# Working through a minibinder interface with a Kutzneria RES domain protein

The target was a RES domain-containing protein from Kutzneria, possibly just one domain of it: MRVRCVRAARVVDGVALEDSPWIRIGAEYVVISLMMDSNRRAMLQVVDEARPDPGWFDAEMFETTSTRIPPNWSARVRGTGVIEFAPARWLDDGFWERFYDDERVAVAVFREDLEVILSDSAFVDPHQGTGIEAPSG

The starting design was a 71-residue minibinder: MTEVEAILDNAIGYAIMTGDAALGVRYAMKLLREHIRELEEEGEEEAAEETREILEKARELLEILEELARQ

The site combined aromatic target residues (W22, W56, W96, F99, Y100) with acidic ones (D37, D53, E97, D101, D102). The binder's first helix crossed the target's loops and strands, while its second lay against the target helix bearing Y100.

All structures and effects below came from computation, and none was confirmed by experiment. Each mutant was made from, and compared with, the working design, meaning the best one so far. Only improvements were carried forward, and substitutions always refer to the binder.

## 1. E3F/Y14I

Under E3F/Y14I, predicted affinity went down. In the first helix, Y14 had touched target M35, W56 and Y100 and hydrogen-bonded to Y100, whereas isoleucine reached only W56. Binder F3 stayed against target P21 but could not hydrogen-bond to W22. Either loss may have mattered.

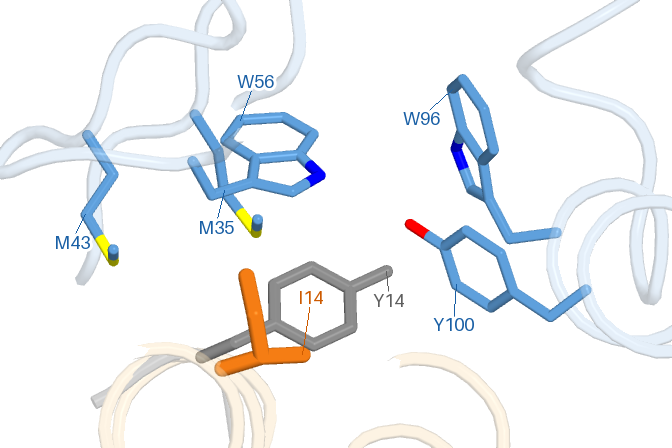
Y14I is shown with the old side chain gray, the new one orange, and target residues including M35, W56 and Y100 blue. These views use one predicted model apiece and draw its polar contacts as dashes; the text goes by what most predictions agree on, which may be fewer bonds.

## 2. Y27K/E34D

Relative to the working design, Y27K/E34D made the modelled interaction neither stronger nor weaker. In the second helix, K27 gave up tyrosine's contact with target W56 but bonded to the P54 backbone, perhaps compensating. Binder D34 remained an acid beside target D53. Binder Y14 lost its hydrogen bond without evident net cost.

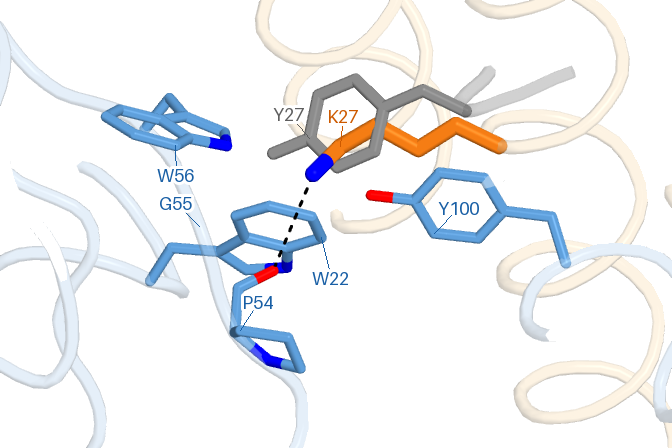
Y27K is shown with target P54, W56 and Y100.

## 3. D9E/Y14F

Swapping in D9E/Y14F left a weaker predicted binder. Binder D9 had hydrogen-bonded to the backbone of target V11 and V12, which the longer glutamate failed to do. Binder F14 preserved the ring contacts but lacked the hydroxyl that bonded to target Y100. Even conservative substitutions could erase polar contacts.

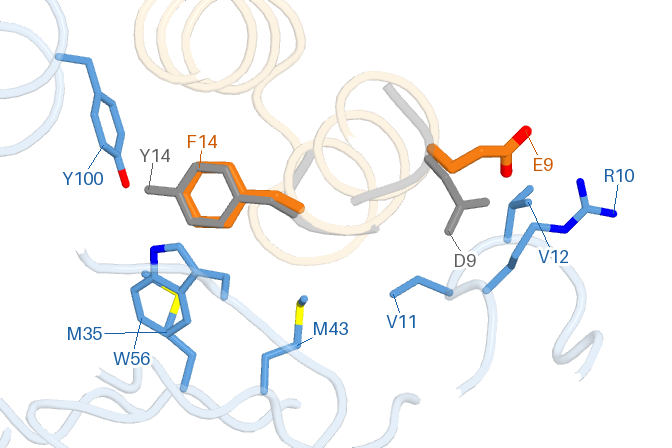
Y14F and D9E appear with target V11, V12, W56 and Y100.

## 4. Y27A/R33H

Under Y27A/R33H, computed affinity fell sharply. Binder A27 lost target W56 and, unlike lysine, offered no replacement hydrogen bond. Binder H33 gave up arginine's salt bridge to target D102 and its bond to the Y100 backbone. Both changes plausibly loosened the second helix's hold.

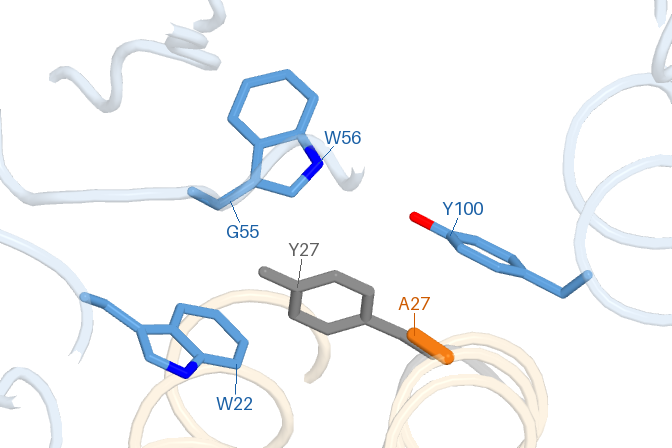
Y27A is drawn with target W22, W56 and Y100.

## 5. D20G/L23V

D20G/L23V made the predicted interaction weaker than the working design's. Glycine removed a negative charge near target E97, and valine still met target W96, E97 and Y100. Those contacts did not explain the decline, although binder E38 also lost its salt bridge to target R51.

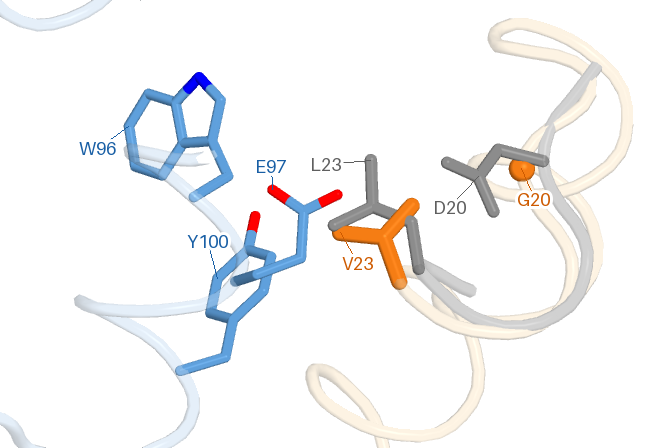
L23V and D20G appear with target W96, E97 and Y100.

## 6. Y14Q/K30R

Introducing Y14Q/K30R gave a much weaker binder in the prediction. Binder R30 kept lysine's salt bridge to target D102 and added bonds to D53 and the F99 backbone. Binder Q14 still bonded to target Y100 but lost M35 and W56, and binder E38 lost its bridge. The losses apparently outweighed the gains.

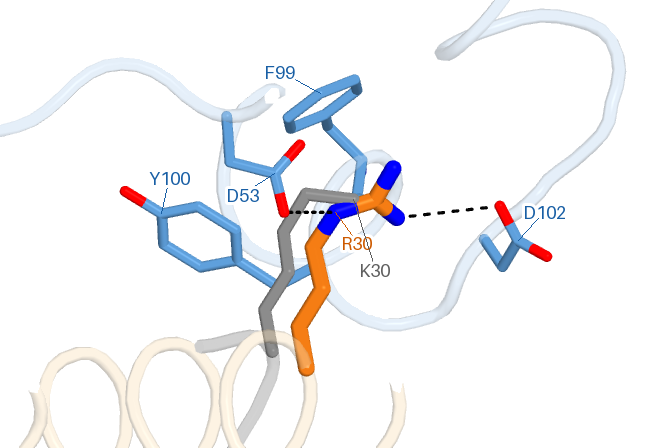
K30R is shown with target D53, F99 and D102.

## 7. R26Y/R37N

Under R26Y/R37N, expected affinity dropped steeply. Binder Y26 still lay against target E97 and Y100 but could not form arginine's salt bridge to D101. Binder R37 had only grazed target D102, making position 26 the likelier cause, though the binder's E38 bridge disappeared too.

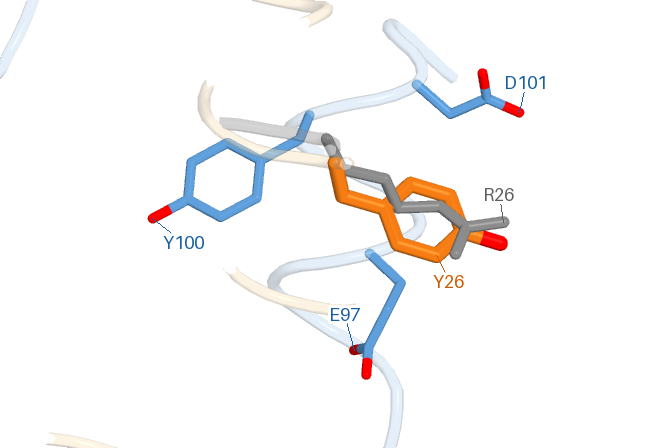
R26Y is drawn with target E97, Y100 and D101.

## 8. M17L/R26E

Relative to the working design, M17L/R26E made the modelled interaction far weaker. Binder E26 put a negative charge beside target E97 and D101, probably turning attraction into repulsion. Leucine at binder position 17 kept only target M35 and M43 from methionine's broad footprint.

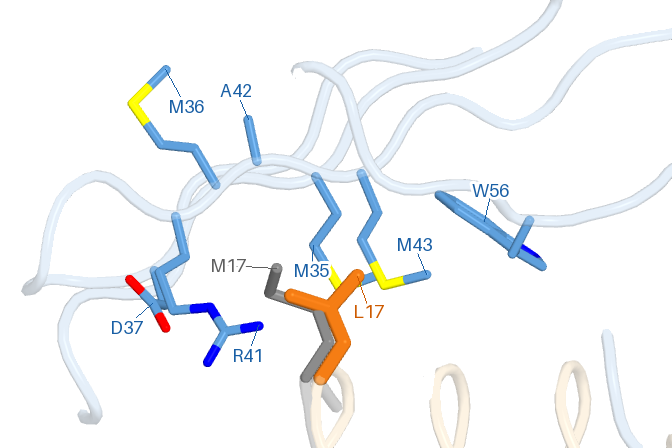
M17L is shown with target M35, D37, R41 and M43.

## 9. I12V/Y14E

Swapping in I12V/Y14E left a far weaker predicted binder. The new valine rested against target V12, which isoleucine had only brushed. Binder E14 hydrogen-bonded to target W56 and Y100, but a charged group was probably a poor replacement for a ring on this largely nonpolar patch.

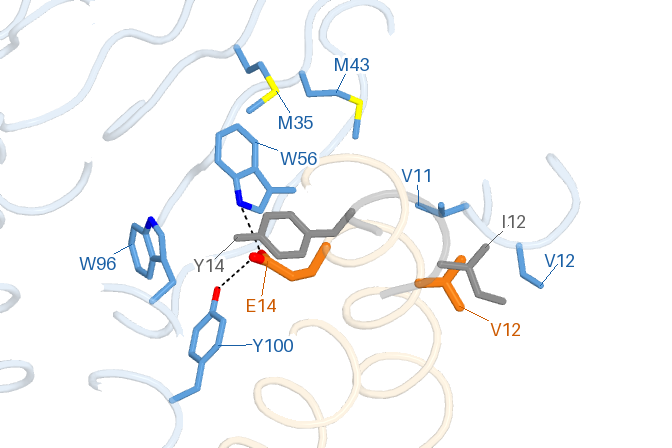
Y14E and I12V appear with target V12, W56 and Y100.

## 10. E3A/L31S

Under E3A/L31S, computed affinity held about steady. Binder A3 still touched target P21, and binder S31 still touched target W22. Neither glutamate's hydrogen bond to W22 nor leucine's bulk seemed essential.

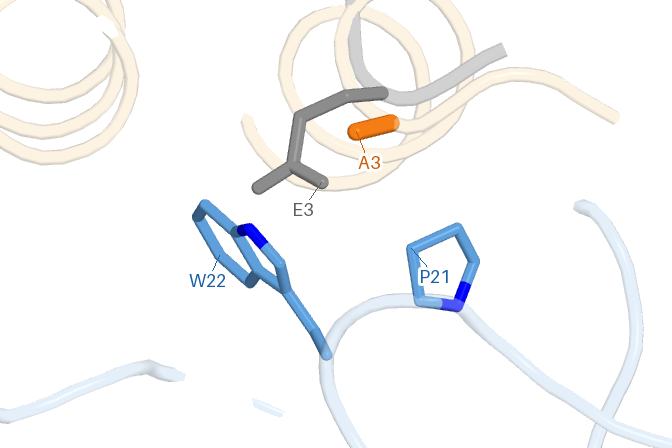
E3A is drawn with target P21 and W22.

## 11. R33Y/E38Q

R33Y/E38Q made the predicted interaction much weaker than the working design's. Neither new side chain held a lasting contact. Gone were the salt bridges to target D102 and R51 and the bond to the Y100 backbone, suggesting that charge pairing mattered along the second helix.

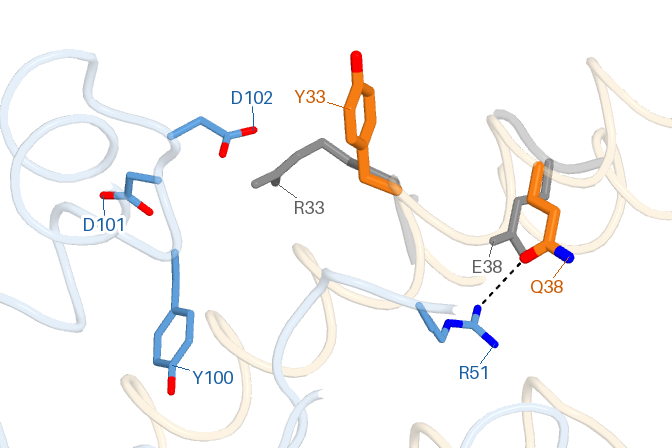
R33Y and E38Q appear with target R51, Y100 and D102.

## 12. A6M/R26M

Introducing A6M/R26M gave a weaker binder in the model. Binder M6 extended beyond target P21 to L17 and S20. Binder M26 lay along target E97 and Y100 as arginine had, but lacked a charge to pair with D101, which likely cost more than the added contact returned.

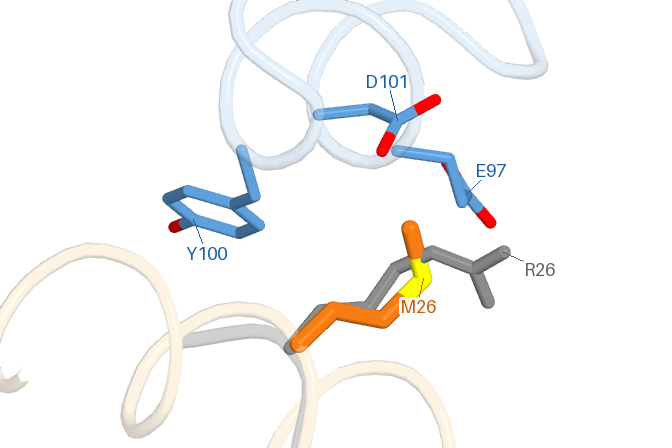
R26M is shown with target E97, Y100 and D101.

## 13. Y14N/K30Y

Under Y14N/K30Y, predicted affinity fell sharply. The short asparagine scarcely reached target W56 and lost Y100. Binder Y30 stayed against target F99 and Y100, but the salt bridges from binder positions 30 and 33 to target D102 vanished. Both lost packing and lost charge could have contributed.

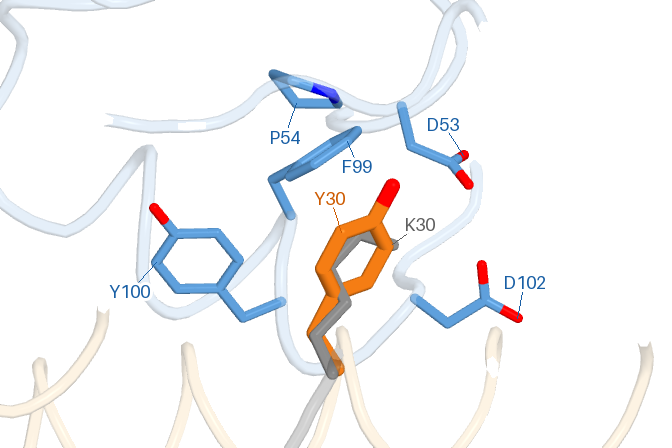
K30Y is drawn with target F99, Y100 and D102.

## 14. E3V/N10I

Relative to the working design, E3V/N10I left the modelled interaction about as strong. Binder I10 traded a hydrogen bond to the target's W56 backbone for contact with F57, while binder V3 touched target P21 and W22. Nonpolar contact may have offset the missing hydrogen bonds.

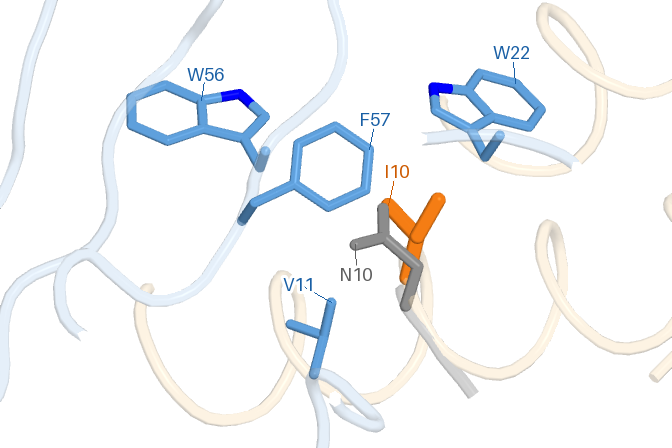
N10I is shown with target W22, W56 and F57.

## 15. M1S/A21P

Swapping in M1S/A21P produced a stronger predicted binder, which became the working design. Serine dropped methionine's contacts with target R10 and L17, and binder position 21 had no stable contact before or after, so the interface did not explain the gain. Proline might have steadied the start of the second helix.

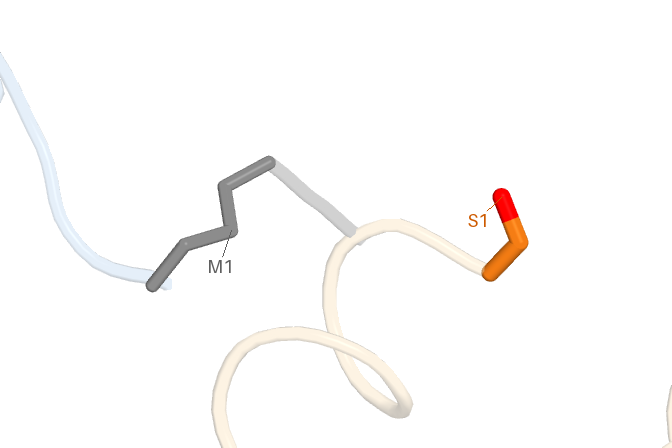
M1S is shown with the old binder laid onto the new pose and no target residue close enough to draw.

## 16. M17S/E34S

Under M17S/E34S, computed affinity went up, and both substitutions joined the working design. Binder S17 exchanged much of methionine's footprint for a hydrogen bond to target D37. Binder S34 replaced an acid near target D53 with a hydroxyl that bonded to it. Small donors seemed to suit these aspartates, though neither substitution was tested alone.

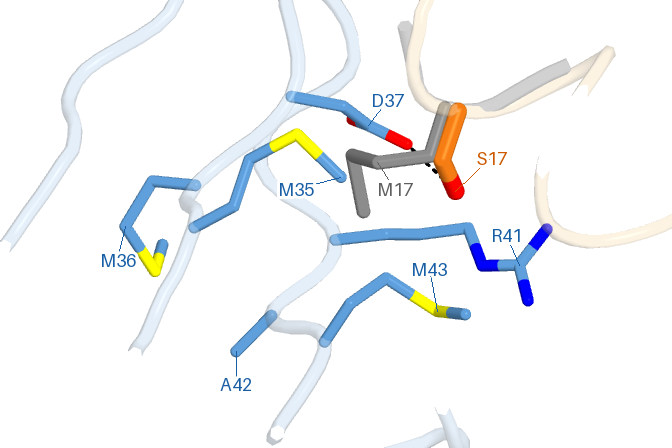
M17S is drawn with target M35, D37 and M43.

## 17. D9E/R26F

D9E/R26F made the predicted interaction far weaker than the updated working design's. Binder E9 gained a salt bridge to target R10 but lost the backbone bonds to V11 and V12. Binder F26 touched target D101 without pairing with its charge. Both losses echoed earlier declines.

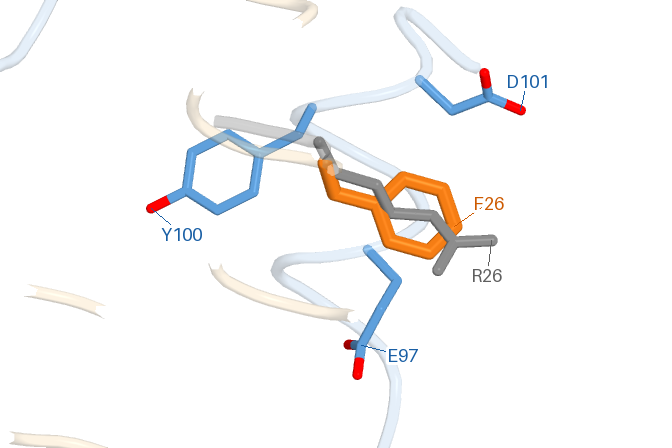
R26F is shown with target E97, Y100 and D101.

## 18. I7V/R26P

Introducing I7V/R26P left a much weaker binder in the model. The smaller valine drew back from target W22, and proline kept only target Y100, losing E97 and D101. Lacking a backbone NH, proline may also have strained the helix this far from its start.

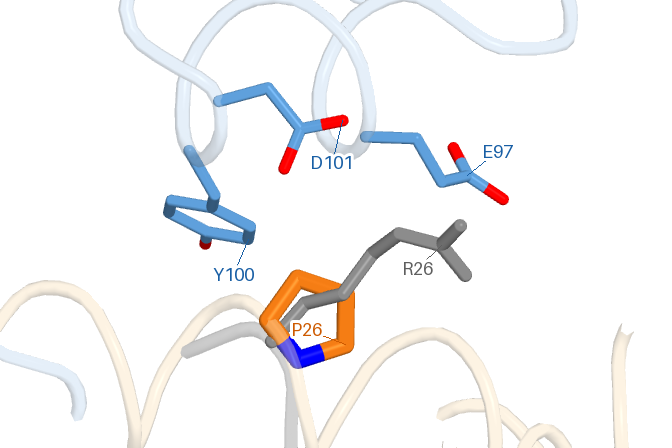
R26P is drawn with target E97, Y100 and D101.

## 19. D9Q/N10Q

Under D9Q/N10Q, expected affinity dropped steeply. The glutamines touched target R10 and F57, but the backbone bonds to target V11, V12 and W56 were gone, and contact with W22 thinned. The longer side chains probably misplaced their polar ends.

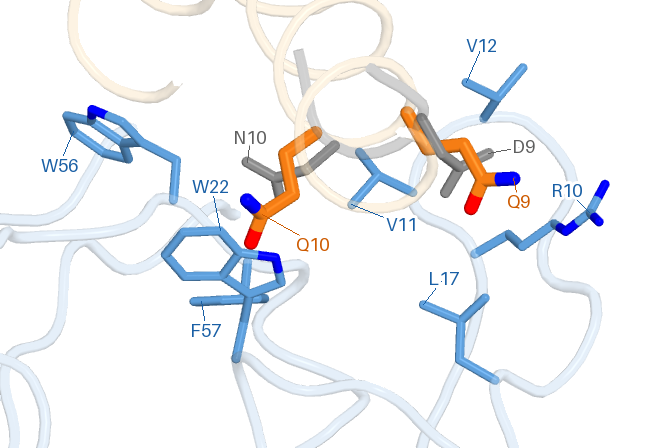
D9Q and N10Q appear with target V11, V12, W56 and F57.

## What this target wants from a binder

The best design overall carried M1S/M17S/A21P/E34S and had a confidently predicted interface: STEVEAILDNAIGYAISTGDPALGVRYAMKLLRSHIRELEEEGEEEAAEETREILEKARELLEILEELARQ

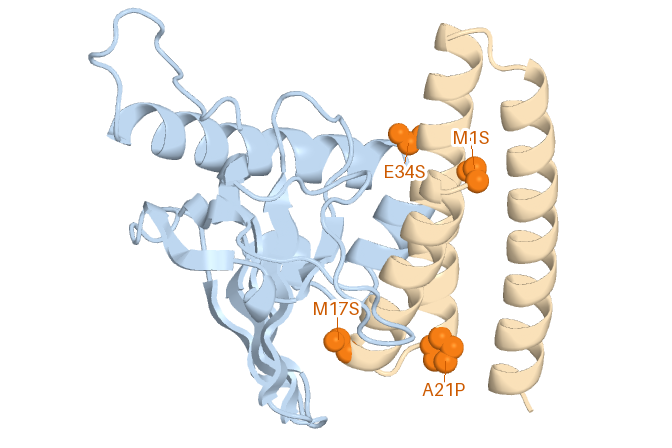
The final complex is shown with the target pale blue, the binder pale orange and the substituted side chains as orange spheres.

Because substitutions came in pairs, the lessons for single positions remained inferences. Along the binder's second helix, the predictions favored positive charges facing the target's acids: R26 for target D101, and K30 and R33 for target D102. They also favored keeping binder L23 against target W96, binder E38 near target R51, and a side chain at position 27 able to bond to the target backbone.

Along the first helix, they favored Y14 against target W56 and Y100, and the short D9 for the target backbone at V11 and V12. Serines at binder positions 17 and 34, facing target D37 and D53, were favored together, as was M1S/A21P. Binder positions 3 and 31 appeared tolerant, and position 10 accepted isoleucine.

The predictions argued against neutral or acidic residues at binder position 26, losing R33, lengthening D9, and replacing Y14, especially with a polar side chain lacking a ring.